Our target was a TetR family transcriptional regulator C-terminal domain-containing protein from Streptomyces erythrochromogenes: MLDHTVELLQAGVARGELRPGTDCEAAGREILAVMDGLQIQWVLAPASVDMPARLRGFLDRLLRDLSPA

Our starting binder was this antibody Fv: VH: EVKLVESGGGLVKPGGSLKLSCAASGFKAIYEFESWIRQTPEKRLEWVATIITFFSFIYYPDSVKGRFTISKDNARNTLYLQMSSLRSGDTALYYCTRKSPHPYERDVWGQGTTVTVSS VL: DVLMTQTPLSLPVSLGDQASISCRSSQSVLDYDGYDYLEWYLQKPGQSPKLLIYKASNRASGVPDRFSGSGSGTDFTLKISRVEAEDLGVYYCFQDLHTPYTFGSGTKLEIK

Predicted structure:
């Protein structure tokens, strides 16, 4: 899971969609940590977490922060 | 560019099963929403299933939950929809789609594959 | 479920006319990130739907600037400033904020 996530991020750097020098392992770990944390909350109380909306919002903010200037 | 080609549609009796495939070429975004969307004979568009790239996070509307299963084979770049307990209301043209929000919105649909549920 | 109500259901026009299509949602599609998760699609006969507008007002790649989207929250409008023959077909609005994601019933743009 982490390896595939990091590969996708690294490909984004190579295509110029993310800044050169992006720490893809750190970003990948943050993505998985958010998913895991939200999924635990969702399993415990499914109505309390809108998983698609929360994941989309997080990814969009993270990837904007990592986008080239 | 991205191309999506659906297959596996056909005629099936109520209660039956069918597996749809969607082969993709030419594209790999950082993250994607990969979906099945169907168009009924009345031309209504209905969302059926989504998987979010990175997470294998899968979700469905209640109308198909428990009967349909979306899955992805990353090695083959192929999206699947396993359908079971089919009803006449599942008759539709089934499209696969990819939405890639970053770096800019890209939205690709295949040509669709027809599923007919009839006695 | 979020109900997407489009008006009109049929819109006859002459080429060169301005056209305006309305979409109302039964719940707000504005997220706390400040974006409306509202899209417009055009489906020509025999074709799959094609994205025209995303996040209420952004034109998708390759979409002519005669198409514009506006509105926020629950009320949205698609305008075509000068209708061309290639614009004919069925227009759908779509929200993808609240599951289940839902489409409007469509507006057929056709020649008088």
């Amino acid at each position: 899971m982490l390896d595939h996530t990091v590969e996708l991020l690294q490909a984004g750097v190579a295509r110029g969609e993310l800044r050169p020098g992006t720490d893809c392992e750190a970003a990948g770990r943050e993505i998985l940590a958010v998913m895991d944390g939200l999924q635990i909350q969702w399993v415990l109380a499914p109505a309390s977490v809108d998983m698609p909306a929360r994941l989309r919002g997080f990814l969009d903010r993270l990837l904007r922060d990592l986008s080239p200037a | 560019e991205v191309k999506l080609v659906e297959s596996g549609g056909g005629l099936v009796k109520p209660g039956g099963s069918l597996k749809l495939s969607c082969a993709a070429s030419g594209f790999k975004a950082i993250y994607e929403f990969e979906s099945w969307i169907r168009q009924t004979p009345e031309k209504r568009l209905e969302w059926v299933a989504t998987i979010i790239t990175f997470f294998s996070f899968i979700y469905y509307p209640d109308s198909v939950k428990g009967r349909f299963t979306i899955s992805k084979d990353n090695a083959r770049n192929t999206l699947y929809l396993q359908m079971s307990s089919l009803r006449s209301g599942d008759t539709a043209l089934y499209y696969c789609t990819r939405k890639s929000p970053h770096p800019y919105e890209r939205d690709v649909w295949g040509q669709g594959t027809t599923v007919t549920v009839s006695s | 479920d979020v109900l997407m109500t489009q008006t009109p259901l049929s819109l006859p026009v002459s080429l060169g006319d301005q056209a305006s299509i309305s979409c109302r949602s039964s719940q707000s599609v504005l997220d706390y990130d400040g974006y409306d998760y509202l899209e417009w699609y055009l489906q020509k006969p025999g074709q799959s739907p094609k994205l025209l507008i995303y996040k209420a007002s952004n034109r998708a790649s390759g979409v002519p600037d005669r198409f514009s989207g506006s509105g926020s929250g629950t009320d949205f409008t698609l305008k075509i400033s000068r209708v061309e023959a290639e614009d004919l077909g069925v227009y759908y609005c779509f929200q993808d904020l609240h599951t289940p994601y839902t489409f409007g019933s469509g507006t057929k743009l056709e020649i008088k």

The site was mostly helical, with hydrophobic residues such as Leu8, Met35, Leu59 and Leu63 alongside charged ones such as Glu17, Arg56, Asp60 and Arg64. I'll label antibody residues heavy or light and leave target residues unlabelled, numbering sequentially along each chain. Every structure and effect here was computed, and none was confirmed by experiment. Each variant was built on the baseline, the best design up to that point.

We began with valine in place of heavy Pro103, a CDR-H3 residue that rested against Glu17. Carrying it, the antibody was predicted to be a weaker binder than the baseline. Valine made no lasting contact, so proline's ring may have shaped the loop to meet the target.

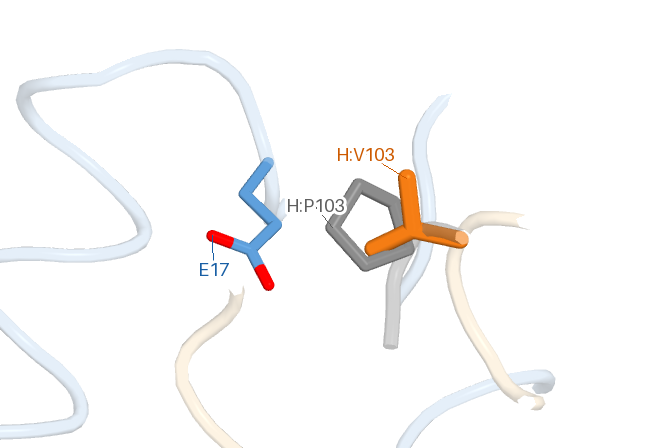
Valine in place of heavy Pro103 near Glu17, with the old side chain gray, the new one orange and the target blue. The close-ups each come from a single predicted structure, whose polar contacts are dashed; the text follows the consensus of the predictions, so the two can differ.

Next came tryptophan in place of heavy Ile52, methionine in place of heavy Phe54 and tyrosine in place of heavy Arg106. The isoleucine had touched Pro52, the phenylalanine Thr5, Leu8, Ile31 and Leu59, and the arginine had grazed Glu17. This variant was predicted to bind less strongly. Tryptophan added Leu55, Arg56 and Leu59, methionine kept only Leu8 and Leu59, and tyrosine held nothing. Any of them could have been responsible.

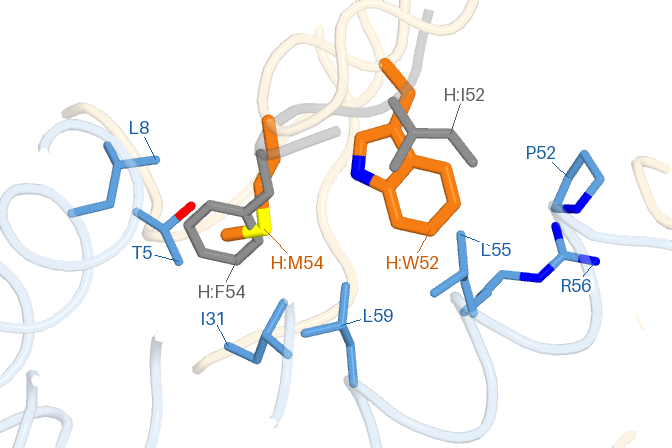
Tryptophan and methionine in place of heavy Ile52 and heavy Phe54, among Leu8, Pro52 and Leu59.

Then came serine in place of heavy Lys28, whose backbone in CDR-H1 hydrogen-bonded to Arg15. With serine, the computed affinity fell. That bond survived, so the local contacts offered no explanation, although heavy Phe54 lost Leu59.

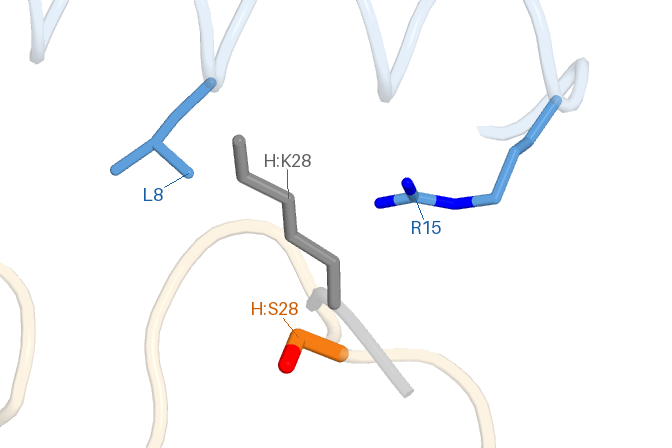
Serine in place of heavy Lys28, near Leu8 and Arg15.

Back beside Glu17, we had asparagine in place of heavy Pro103. For this variant, expected binding was far weaker than the baseline's. Like valine, asparagine found no steady partner, and heavy Phe54 also slipped off Thr5, Ile31 and Leu59. Again, proline's rigidity may have mattered.

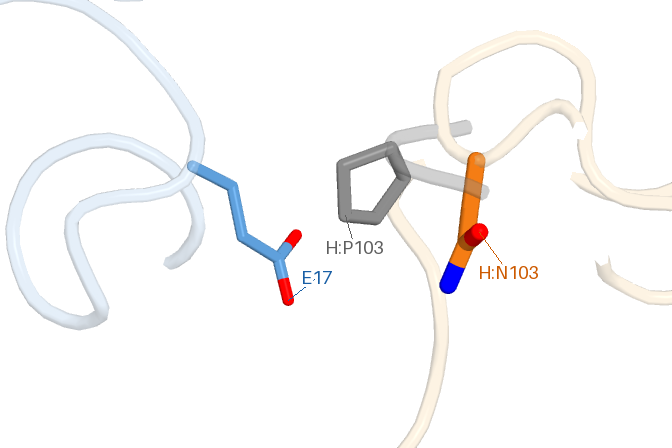
Asparagine in place of heavy Pro103, near Glu17.

In CDR-H2, asparagine went in place of heavy Phe57, which lay against Met35, Met51 and Pro52. Predicted binding deteriorated sharply. Asparagine only brushed Met35, Gln39 and Met51, and was probably too small and polar to cover this greasy patch.

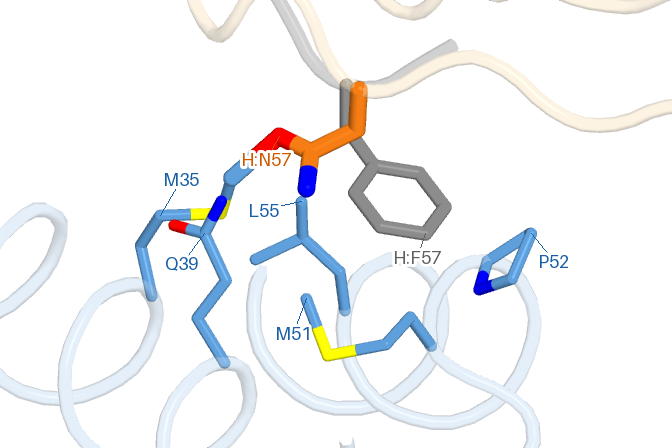
Asparagine in place of heavy Phe57, by Met35, Met51 and Pro52.

Another variant put phenylalanine in place of light Tyr35, which grazed Arg64, and lysine in place of light Tyr37, which leaned on Arg56. Carrying both, the antibody was modelled as about the baseline's equal. Neither new residue held a contact, suggesting that these CDR-L1 tyrosines contributed little.

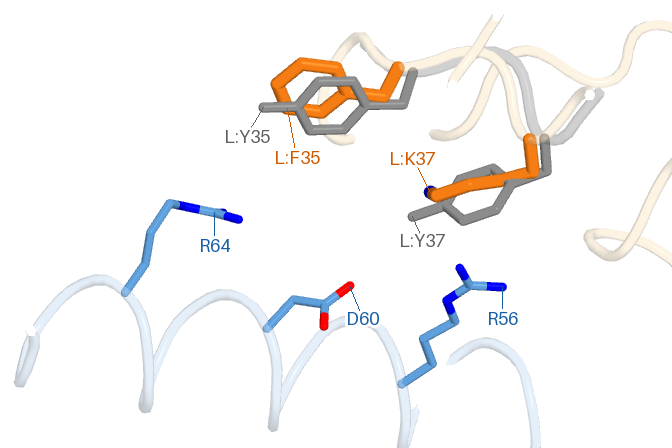
Phenylalanine and lysine in place of light Tyr35 and light Tyr37, near Arg56 and Arg64.

We then had arginine in place of light Tyr35, at that same glancing contact with Arg64. This variant was expected to bind about as strongly as the baseline. It brought a positive charge near Arg64, perhaps tolerated because the position was peripheral.

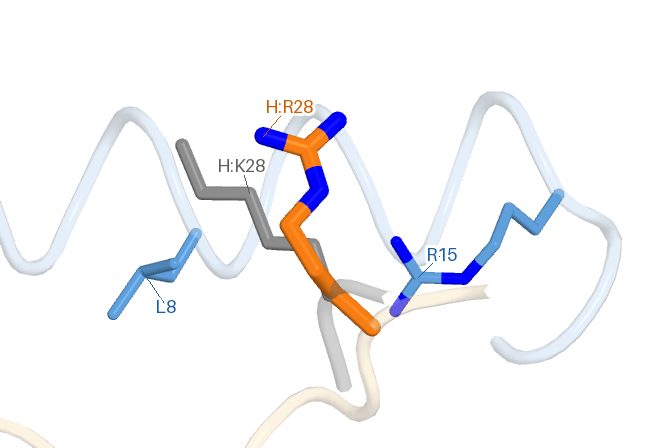
Arginine in place of light Tyr35, near Asp60 and Arg64.

Next were arginine in place of heavy Lys28, the backbone partner of Arg15, and lysine in place of heavy Arg106, which skimmed Glu17. With these, predicted affinity dropped. The backbone bond remained, the new lysine touched nothing consistently, and heavy Phe54 lost Thr5, Ile31 and Leu59. Preserving charge apparently wasn't enough, though I can't say which substitution mattered.

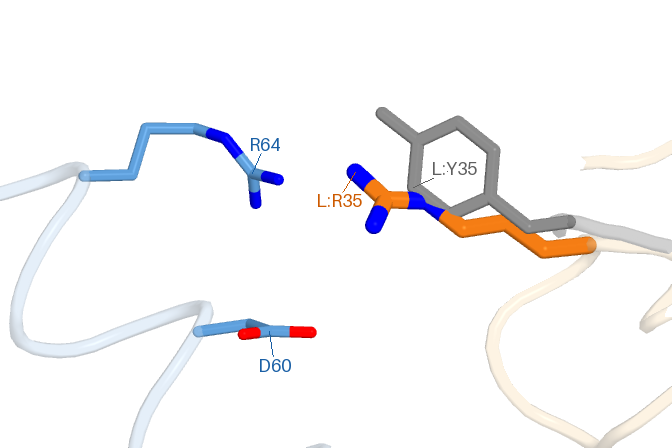
Arginine in place of heavy Lys28, near Leu8 and Arg15.

Then valine went in place of heavy Phe33, which sat against Arg56. For this variant, expected binding was stronger, and it became the baseline. Valine still touched Arg56, and heavy Tyr31 and heavy Ile52 now reached it too. The smaller side chain may have let its neighbours close around the arginine, outweighing lost hydrogen bonds to Arg56 and Asp60.

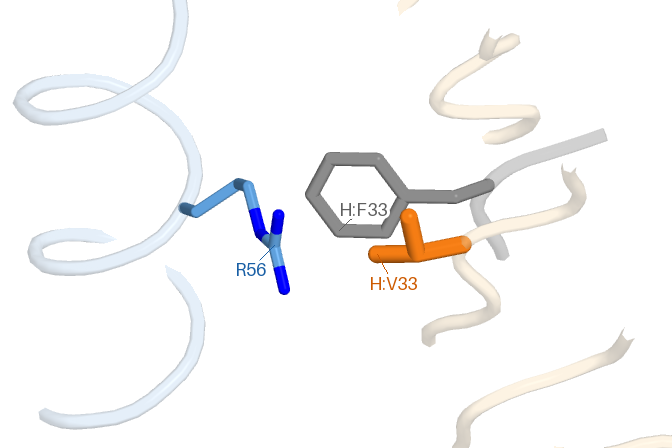
Valine in place of heavy Phe33, against Arg56.

On that baseline came glycine in place of heavy Ala29, tyrosine in place of light Leu97 and glycine in place of light Thr99. The alanine had grazed Arg15, the leucine had skimmed Asp50, Ala53 and Arg54, and the threonine had rested on Pro52. Modelled binding deteriorated. Tyrosine met Ala53 and hydrogen-bonded to Arg54, but the glycines made only faint contacts. Looser loops or the lost Pro52 packing may have outweighed the new bond.

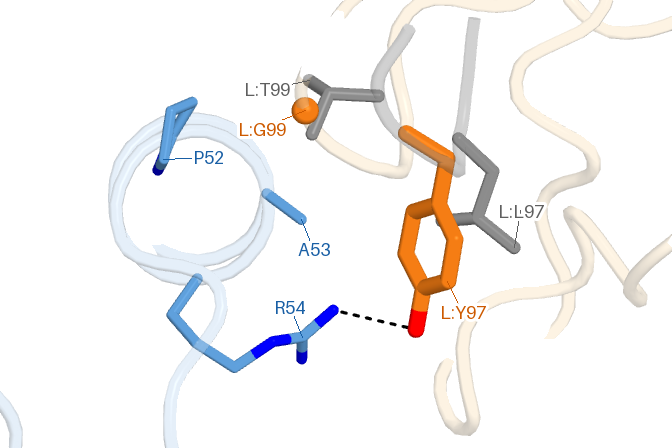
Tyrosine and glycine in place of light Leu97 and light Thr99, by Pro52, Ala53 and Arg54.

Now consider leucine in place of heavy Phe54 and valine in place of heavy Phe55. Both rings had touched Ile31 and Leu59, the first also Thr5 and Leu8, the second Met35 and Leu55. Carrying this pair, the antibody was predicted to be a stronger binder, and both were kept. Leucine met Thr5, Leu8 and Leu9, with a backbone hydrogen bond to Thr5, while valine retained Met35 and Leu59. Heavy Ile30 gained Leu8, Leu9 and a backbone bond to Glu17. Together, the smaller hydrophobic residues may have seated both loops better.

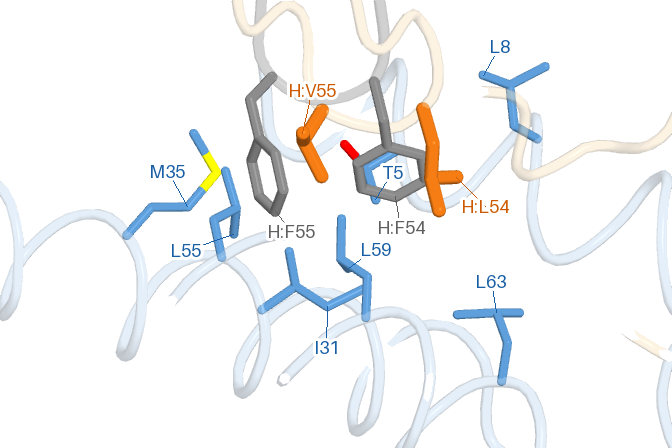
Leucine and valine in place of heavy Phe54 and heavy Phe55, among Thr5, Leu8, Met35 and Leu59.

Next, valine went in place of heavy Ile30 and alanine in place of heavy Tyr31. The isoleucine had touched Leu8, Leu9, Gly12, Glu17 and Leu18; the tyrosine had covered Leu59, Asp60 and Leu63 and bonded to the backbone of Arg56. This variant was predicted to bind about as strongly, and the baseline stood. Valine kept Leu18 and the backbone bond to Glu17, while alanine held nothing. New contacts from heavy Ala29 to Ala11 and Glu17 may have compensated.

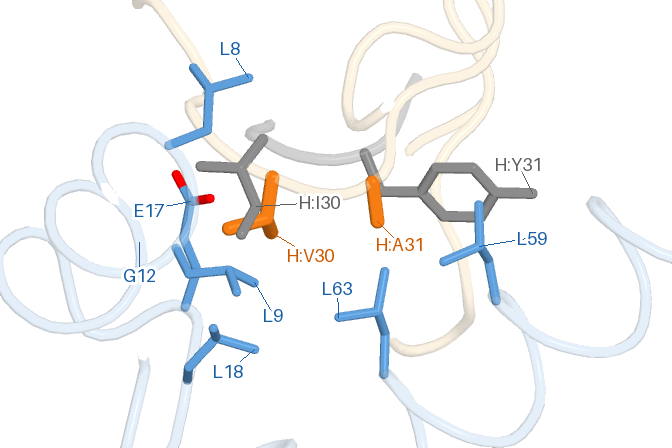
Valine and alanine in place of heavy Ile30 and heavy Tyr31, near Glu17, Leu18, Leu59 and Leu63.

Another variant had glutamate in place of both heavy Tyr31 and heavy Val33, plus glutamine in place of light Asp31. The tyrosine had lain across Leu59, Asp60 and Leu63, the valine against Arg56, and the aspartate had salt-bridged Arg54. With these, computed affinity fell. Heavy Glu33 bridged to Arg56, but heavy Glu31 had no stable partner and light Gln31 only brushed Ala53 and Gly57. Possibly the new salt bridge couldn't repay losing the old one and putting charge near leucines.

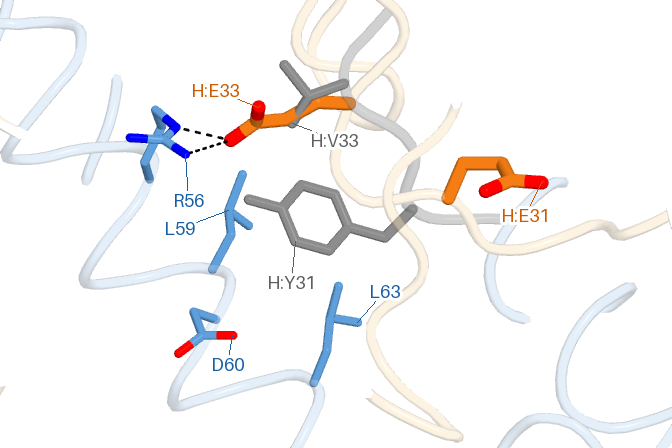
Glutamates in place of heavy Tyr31 and heavy Val33, near Arg56, Leu59 and Asp60.

Then came isoleucine in place of heavy Ser56, tryptophan in place of heavy Phe57 and leucine in place of light Thr99. The serine had grazed Met1 and His4, the phenylalanine had covered Met51, Pro52 and Leu55, and the threonine had touched Pro52. For this variant, expected binding was much weaker. Isoleucine met His4, tryptophan spread as far as Leu38, Gln39 and Trp42, and leucine added Trp42 and a backbone bond to Asp50. These richer contacts didn't explain the loss, though the added bulk may have fitted poorly.

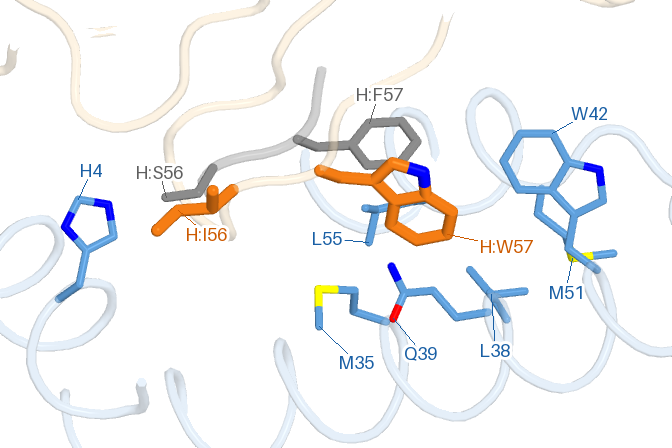
Isoleucine and tryptophan in place of heavy Ser56 and heavy Phe57, by His4, Met35, Trp42 and Met51.

We moved to proline in place of heavy Thr53 and isoleucine in place of both heavy Pro101 and heavy His102. The threonine had made a backbone bond to His4, the old proline had touched Asp60, and the histidine had met Leu63 and Arg64 while hydrogen-bonding to Ser67. Predicted binding improved, and this became the baseline. Heavy Pro53 only skimmed His4 and Leu8, heavy Ile101 lay against Asp60 and Arg64, and heavy Ile102 against Leu63. Hydrophobic packing along that helix may have helped, but no substitution was tested alone.

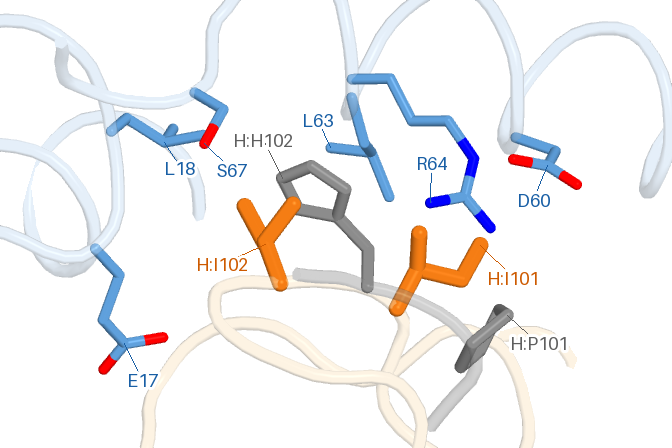
Isoleucines in place of heavy Pro101 and heavy His102, beside Asp60, Leu63, Arg64 and Ser67.

Then tryptophan went in place of heavy Ile30, which nestled among Leu8, Gly12, Leu18 and Leu63, with a backbone bond to Glu17. Carrying it, the antibody was modelled as a weaker binder. Only the Leu8 contact remained, suggesting that the large ring couldn't fit there.

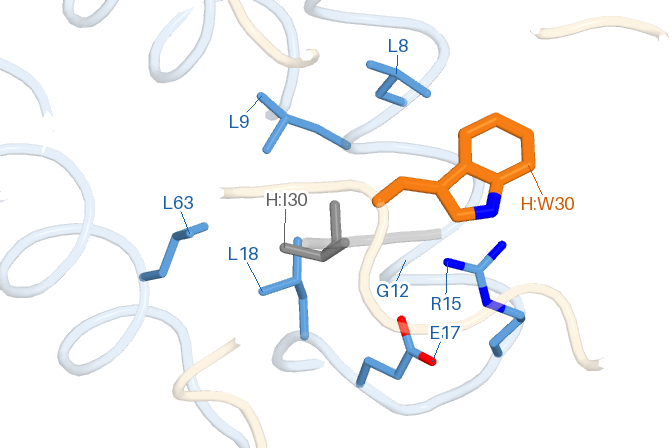
Tryptophan in place of heavy Ile30, among Leu8, Gly12, Glu17 and Leu18.

Next was lysine in place of heavy Leu54, which touched Leu8, Leu9 and Leu63 and made a backbone bond to Thr5. This variant was predicted to bind far less strongly. The antibody shifted on the target, leaving lysine against Met35. Burying a charge among leucines was probably too costly.

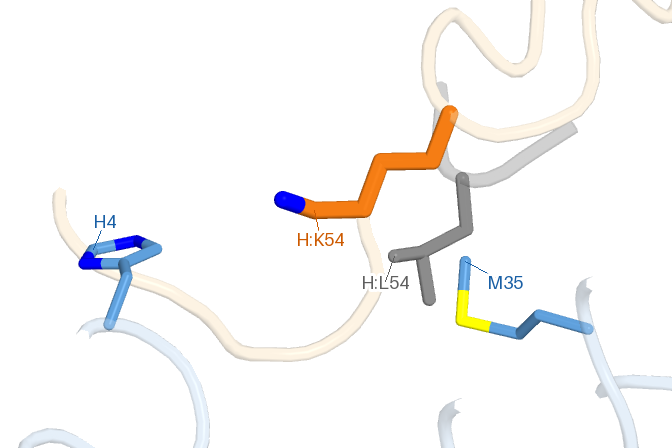
Lysine in place of heavy Leu54, near His4 and Met35, with the old binder overlaid on the new pose.

In CDR-L3, arginine went in place of light Tyr101, which hydrogen-bonded to Arg56. With it, computed affinity stayed about where it was, and the baseline stood. The new positive charge sat near Arg56, but a hydrogen bond from heavy Tyr59 to that residue may have offset the cost.

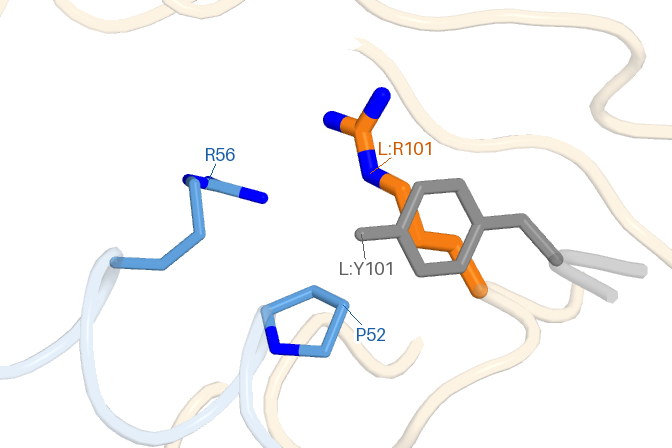
Arginine in place of light Tyr101, near Pro52 and Arg56.

The best design therefore carried Val33, Pro53, Leu54, Val55, Ile101 and Ile102, all on the heavy chain. Its interface was modelled with confidence, and it was predicted to bind far better than the start.

Here is its sequence: VH: EVKLVESGGGLVKPGGSLKLSCAASGFKAIYEVESWIRQTPEKRLEWVATIIPLVSFIYYPDSVKGRFTISKDNARNTLYLQMSSLRSGDTALYYCTRKSIIPYERDVWGQGTTVTVSS VL: DVLMTQTPLSLPVSLGDQASISCRSSQSVLDYDGYDYLEWYLQKPGQSPKLLIYKASNRASGVPDRFSGSGSGTDFTLKISRVEAEDLGVYYCFQDLHTPYTFGSGTKLEIK

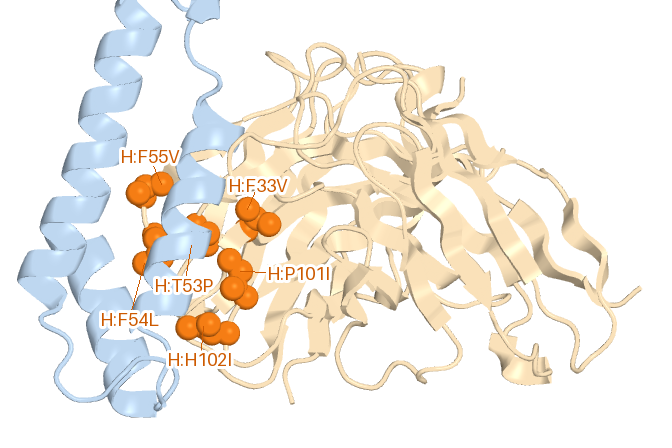
The final complex, with the target pale blue, the binder pale orange and the changed side chains as orange spheres.

So what did this target want? The predictions favored compact hydrophobic side chains on the heavy loops: heavy Ile30 and heavy Leu54 around Leu8 and Leu63, heavy Val55 on Met35, heavy Val33 on Arg56, and heavy Ile101 and heavy Ile102 along Asp60, Leu63 and Arg64. Among the gains, only heavy Val33 was isolated. The predictions also favored keeping the aromatic heavy Phe57 over Met35 and Met51, along with heavy Pro103 and heavy Lys28. Around that core, the final model paired acidic residues with target arginines: heavy Glu32 and light Asp96 with Arg56, light Asp31 with Arg54, and heavy Glu105 with Arg64.

Light positions 35, 37 and 101 tolerated the substitutions tried. What the predictions argued against was a charge like lysine's at heavy 54, a small polar residue at heavy 57, a bulky ring at heavy 30, and assuming that more contacts make a better design.